# Mutating a minibinder against a GIY-YIG domain-containing protein

The target was a GIY-YIG domain-containing protein from Pseudomonadota.

Target sequence: MKQWYFYILENNGCTYAGVSPEPYRRLRQHNQEIKGGAKYTTSKSPEWRHLCIVEGFRTKIEAMQFEWAVKHAPPRNVGGIISRIRKMYTVCCREKWTSKAPLAREVPLTIHWHLPIADHPVNTLPSYVNEQVTRH

Starting binder sequence: MRKYKDADEYLQVILKLEEKHGEEYLFEVQDYSEWAMANGILDELYYLDIKELEEKFFEWKEEQ

Here is the predicted structure of the unmutated complex.
């Protein structure tokens, strides 16, 4: 049974969010090192980097519920690094990500930050959501 | 007006379309949602029924 991850990519201020069972392989697709990248990401220079990777989902549907919630959190149609981080934190603080999602406290998540985030609001996450900084 | 009662109903539609079109469909839906957000139309994807979503996705693929 493979694990699914939520991730956010960054490239010169542009962002992309998705879910994948292999986020490092998916990154190579986004950077055109292998076939299968998104049209949005391949229209940009091949400088995409993980901003973060989130683990802890027990199923594919749980990861998809989280992805949906983060992408549709208000204000909608607003991307970029700061907005994506704030939306992800907002979703992490919900009792359930979507109406049929499990209780968020039953699915403890770990956010692995790959890039520094200067305006991170440290004290807004529930105790069952952990953060770690990943070094290269 | 709107066909979906919540996000979970929408996600079940996406899973049905993945079953119909194959696993790569999930990644293409991710791409389309990111494109829609960049173009200010993400809310339109949220409210489509299964036929409308399939038609919009096909139209988007044809234009790309």

All structures and effects described here were predicted computationally and, though plausible, have not been checked by experiment.

## Trial 1: M37I

Predicted affinity rose with M37I, in the binder's second helix. Methionine had rested against the target's N77, while the shorter, branched isoleucine touched both N77 and K71. Farther along the helix, binder L26 met target M64, and binder D31 rearranged its hydrogen bonds and lost a salt bridge to target R26. With changes this widespread, no single contact clearly explained the gain. The mutant became the current lead.

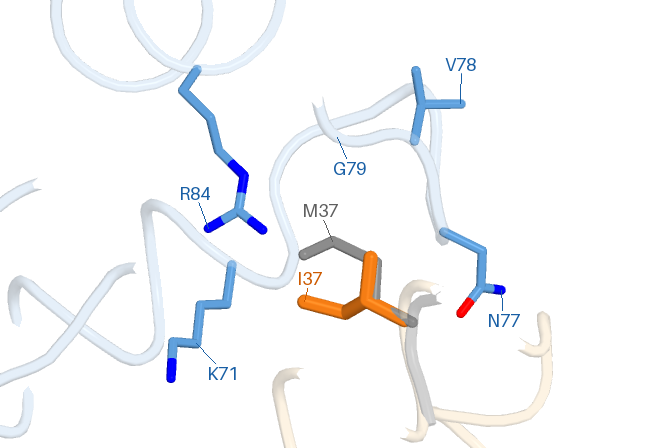
M37I, with the old side chain in gray, the new one in orange, and target residues including K71, N77 and R84 in blue. Dashes in these pictures mark polar contacts in a single prediction; the description keeps to bonds found in a majority of the models.

## Trial 2: L42P

L42P, in helix 3, was predicted to diminish binding. Leucine had leaned on the target's H72 and used its backbone to hydrogen-bond with N77, whereas proline only grazed R76. Proline has no amide hydrogen and fits poorly in most helical positions, so it probably disturbed both the backbone bond and the packing. Leucine stayed.

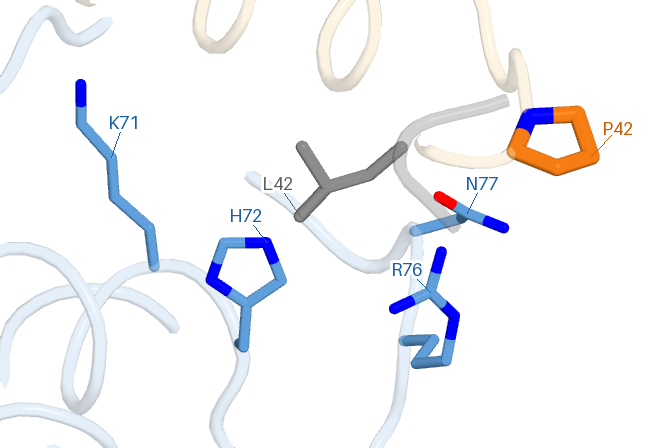
L42P beside the target's K71, H72, R76 and N77.

## Trial 3: Q30F

With Q30F in helix 2, predicted affinity was lower. Glutamine had lain against the target's G18, V19 and E67, hydrogen-bonding to the V19 backbone. Phenylalanine reached target M64 and made a backbone hydrogen bond to K71, but gave up the G18 contact and the bond to V19. The ring apparently could not make up for the missing polar amide, and the mutation was dropped.

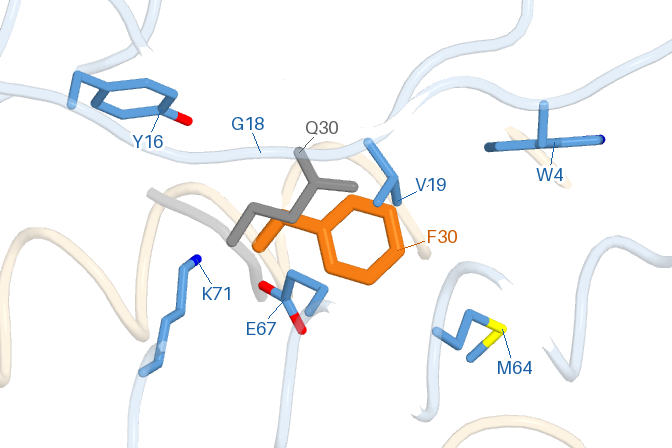
Q30F among target residues including G18, V19, M64, E67 and K71.

## Trial 4: W35F

The helix 2 mutation W35F was predicted to boost binding. Both the old and the new ring only brushed the target's Y40, but the binder's A38, about a turn away, now settled against that tyrosine. The smaller ring may have let the helix sit more snugly there. W35F joined M37I in the current lead.

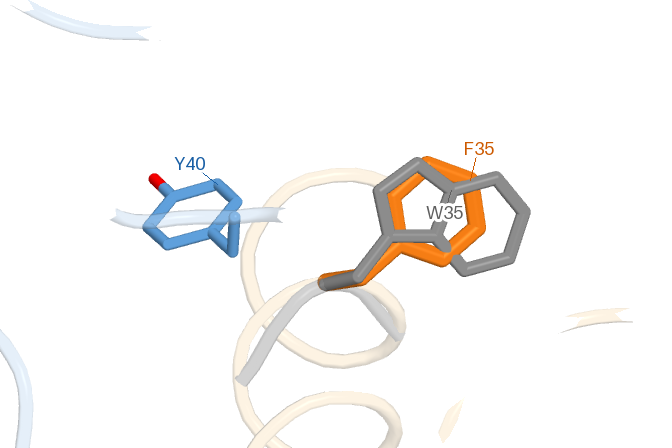
W35F next to the target's Y40.

## Trial 5: K51D

K51D, in helix 4, left predicted affinity about the same. Neither lysine nor aspartate made lasting contact with the target, which probably explains why even a charge reversal mattered so little. The current lead was unchanged.

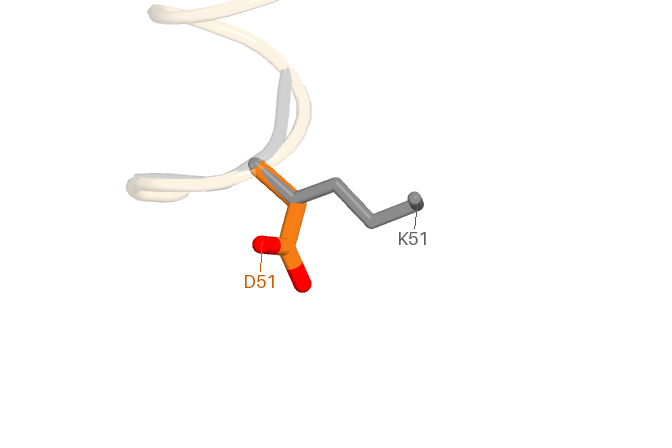
K51D, with no target residue near enough to be drawn.

## Trial 6: Y10F

The predicted effect of Y10F, in helix 1, was neutral. Phenylalanine lay against the target's W68 just as tyrosine had, suggesting that this contact did not need the hydroxyl. Elsewhere, the binder gained some packing with target W68 and Y40 and lost some with T98, E67 and N77. Tyrosine was retained.

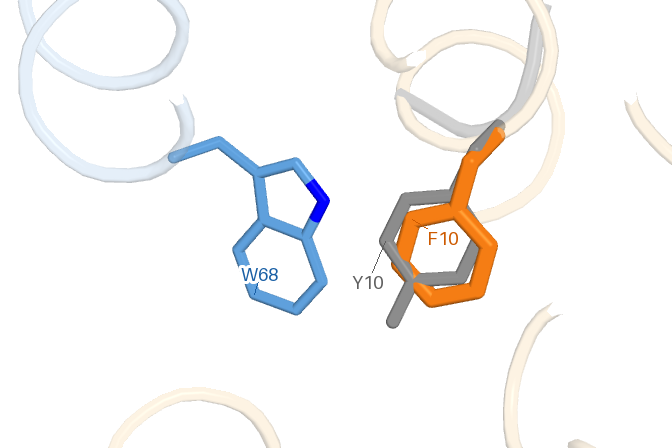
Y10F alongside the target's W68.

## Trial 7: L11Q

Predicted affinity fell sharply with L11Q in helix 1. Leucine had nestled among the target's I61, M64, Q65 and W68. Glutamine kept M64 and hydrogen-bonded to the I61 backbone, but lost the remaining packing. Hydrogen bonds from binder D6 to target S99 and from binder D8 to target Q65 also disappeared. A polar amide seemed a poor match for this largely hydrophobic patch, so leucine remained.

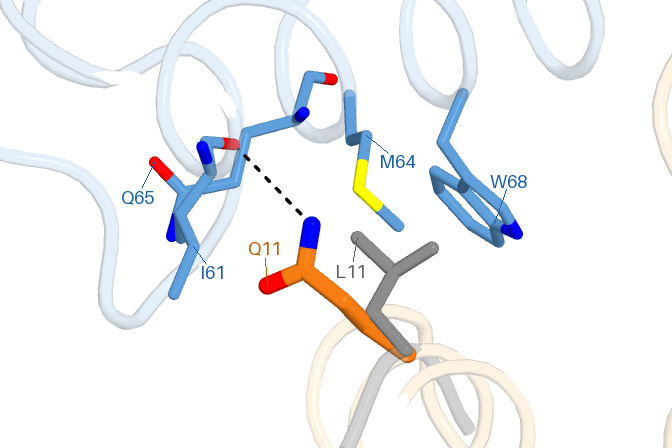
L11Q with the target's I61, M64, Q65 and W68.

## Trial 8: V13A

V13A, also in helix 1, made no appreciable difference to predicted binding. Valine had not engaged the target consistently, and neither did alanine, so trimming the side chain presumably took nothing from the interface. It was not carried forward.

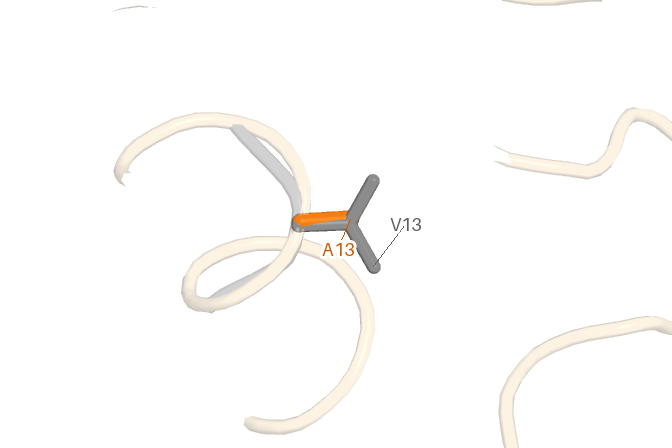
V13A, with no target residue within drawing distance.

## Trial 9: E9D

Predicted affinity held steady after E9D in helix 1. The mutation shortened the side chain while preserving its negative charge, and neither acid had a stable partner on the target. The current lead kept glutamate.

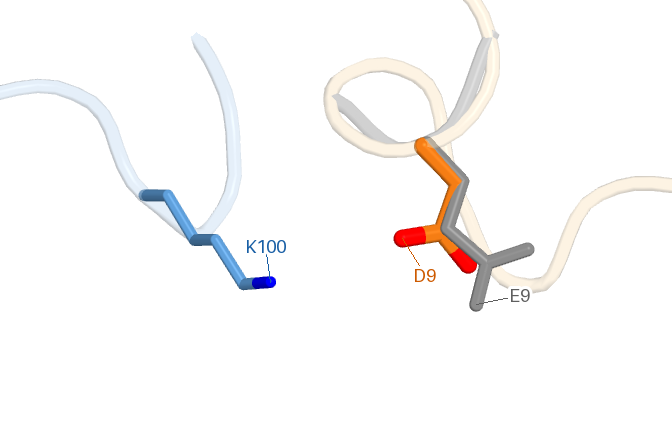
E9D and the target's K100.

## Trial 10: A36D

The design carrying A36D in helix 2 was expected to be a much weaker binder. Alanine had only skimmed the target's N77, and aspartate found no regular partner. Among other shifts, binder I37 lost target N77, and binder L42 moved from target H72 to R76. A larger, charged residue may have unsettled the junction of helices 2 and 3, displacing its neighbors. Alanine stayed.

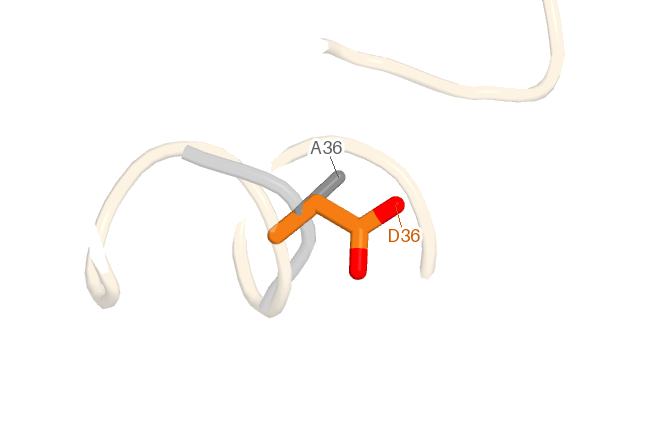
A36D, with no target residue close enough to appear.

## Trial 11: E63Y

E63Y, in the binder's C-terminal loop, had essentially no predicted effect. Glutamate had made glancing contact with the target's K39, while tyrosine formed a hydrogen bond to it through the binder's backbone. A bond so near a chain end, where flexibility is common, may be worth little. The mutation was set aside.

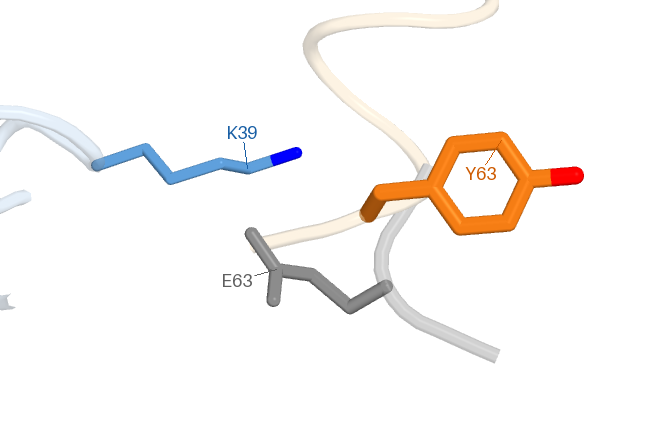
E63Y near the target's K39.

## Trial 12: D43E

With D43E in helix 3, predicted affinity was similar to that of the current lead. Both acids formed a salt bridge with the target's R76, although neighboring binder L42 lost its backbone hydrogen bond to target N77. The long, flexible arginine could probably accommodate either length of partner. Aspartate was kept.

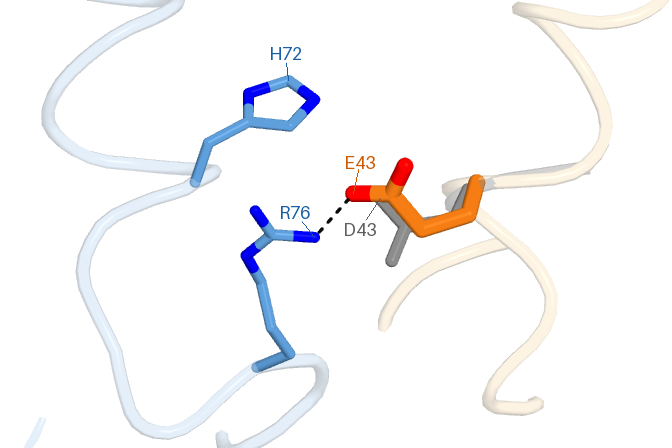
D43E with the target's H72 and R76.

## Trial 13: D31Y

The predicted effect of D31Y, in helix 2, was negative. Aspartate had hydrogen-bonded to the backbone of the target's K39 and Y40, while its own backbone bonded to target Y16. Tyrosine still touched the target's A38, K39 and Y40 but made none of those bonds, and the binder's A38 came away from target Y40. A compact carboxylate readily accepts hydrogen bonds from backbone amides, a role the bulky ring likely could not fill. D31Y was discarded.

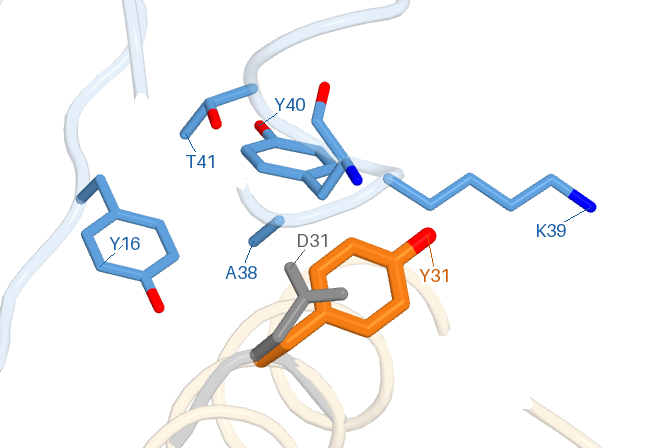
D31Y amid the target's Y16, A38, K39, Y40 and T41.

## Trial 14: Q12E

Q12E, in helix 1, left predicted binding roughly where it was. Glutamine had lightly touched the target's I61, and glutamate instead formed a salt bridge with K100. Surface charge pairs often do little more than repay the cost of displacing water, which may have been the case here. Glutamine remained.

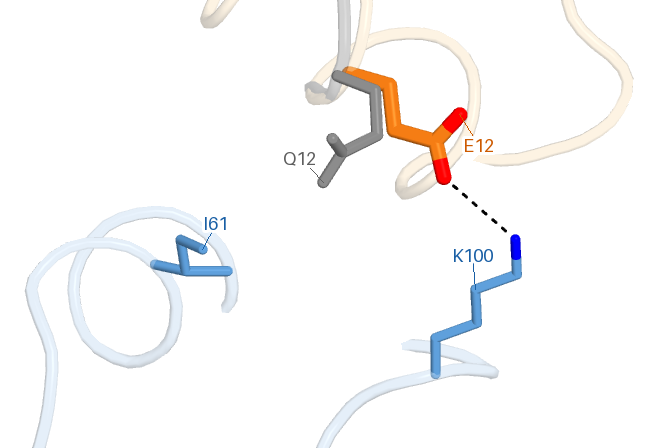
Q12E with the target's I61 and K100.

## Trial 15: Q30Y

Predicted affinity was far lower with Q30Y in helix 2. Tyrosine preserved the current lead's contacts with target G18, V19 and E67, and its backbone bond to K71, but lost the hydrogen bond to the V19 backbone. Phenylalanine had lost the same bond, suggesting that this site favors a slim, well-placed amide over an aromatic ring, even one with a hydroxyl. The mutation was rejected.

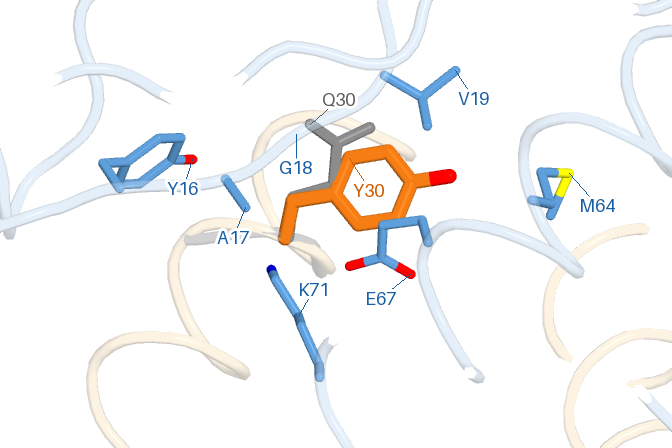
Q30Y among target residues including G18, V19, E67 and K71.

## Trial 16: L11W

L11W, in helix 1, was predicted to diminish binding greatly. Tryptophan held on to the target's M64 and W68 but lost leucine's contacts with I61 and Q65. Taken with L11Q, this implied that the patch selects for shape as well as hydrophobicity, and that a broad, rigid ring fits it poorly. Leucine again stayed.

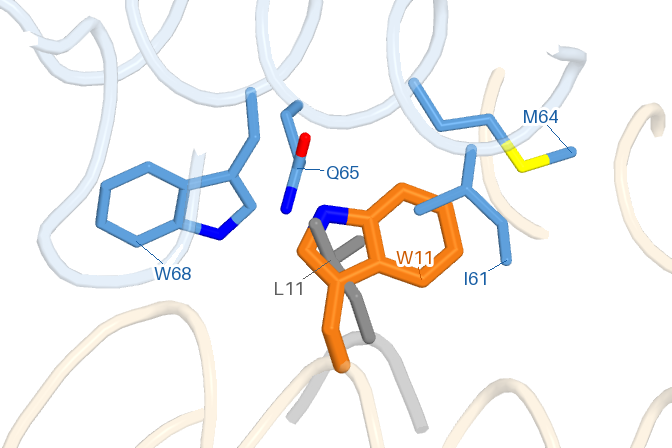
L11W beside the target's I61, M64, Q65 and W68.

## Trial 17: I37E

I37E, in helix 2, brought no clear change in predicted affinity. Glutamate kept isoleucine's contact with target K71 and exchanged the one with N77 for a salt bridge to R84. Binder S33 and L42 lost their hydrogen bonds to target K71 and N77, respectively, perhaps offsetting the new charge pair. The current lead kept isoleucine.

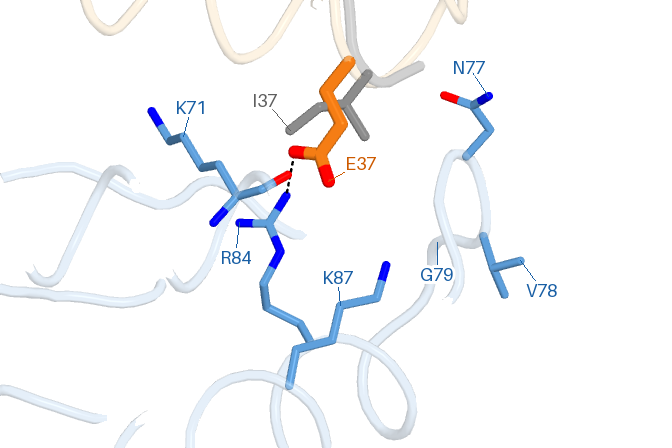
I37E with target residues including K71, N77, R84 and K87.

## Trial 18: D8T

The design with D8T in helix 1 was expected to bind about as well as the current lead. Threonine retained aspartate's hydrogen bond to target Q65 and its packing against K100, but not its hydrogen bonds to T98, S99 and K100. Binder D6 meanwhile traded its bond with target S99 for a salt bridge to K100. That may have compensated, or the original network may have contributed less than it appeared to. D8T was not adopted.

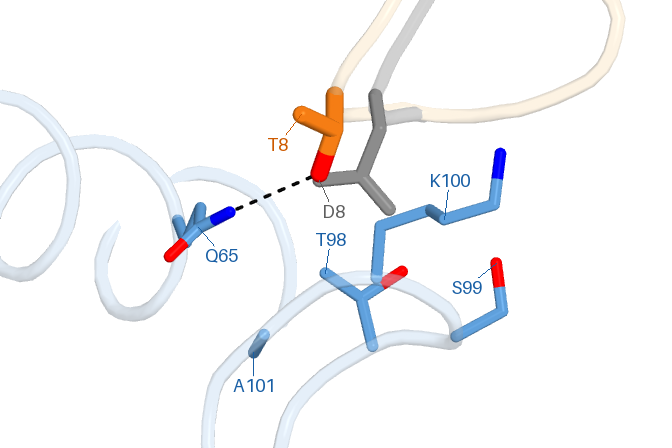
D8T near the target's Q65, T98, S99, K100 and A101.

## Trial 19: I37D

Predicted affinity hardly moved with I37D in helix 2. Aspartate gave up isoleucine's packing against target K71 and N77 and formed a salt bridge with R84, while binder Q30, S33 and L42 each lost hydrogen bonding to the target. As with glutamate, charge pairing seemed to balance the losses. Isoleucine was retained.

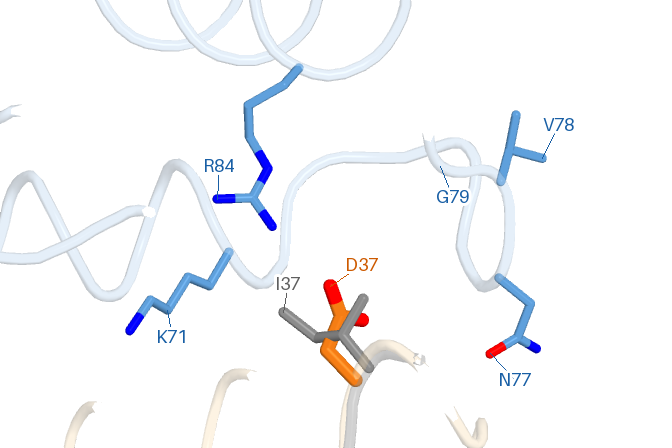
I37D with target residues including K71, N77 and R84.

## The final design

The best design overall carried M37I and W35F, and its predicted affinity was far higher than that of the starting binder.

Final sequence: MRKYKDADEYLQVILKLEEKHGEEYLFEVQDYSEFAIANGILDELYYLDIKELEEKFFEWKEEQ

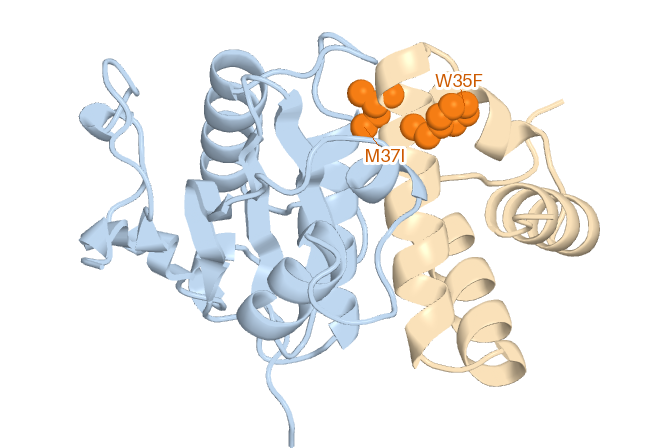
The final complex, with the target in pale blue, the binder in pale orange, and the side chains changed by W35F and M37I as orange spheres.

## What this target wants from a binder

The modelled interface rested mainly on the binder's first two helices. In helix 1, the predictions favored a medium-sized hydrophobic residue, L11, against the target's I61, M64, Q65 and W68, with either tyrosine or phenylalanine next to it at position 10. In helix 2, they favored polar side chains able to bond with the target's backbone: Q30 for target V19, and D31 for target K39 and Y40. Helix 3 added L42 against target H72 and an acid at position 43 facing R76. Binder E34 and Y46 also made extensive contacts, but were never varied.

Phenylalanine was preferred to tryptophan at binder position 35, and isoleucine to methionine at 37, where acids reaching target R84 did about equally well. New salt bridges brought no clear predicted gain, and neither did mutations at the noncontacting positions 9, 13 and 51.

The predictions argued against aromatic rings at binder positions 30 and 31, a polar or oversized residue at 11, and proline at 42. They also disfavored aspartate in place of the small A36, a reminder that a residue with almost no target contact can still matter to the interface.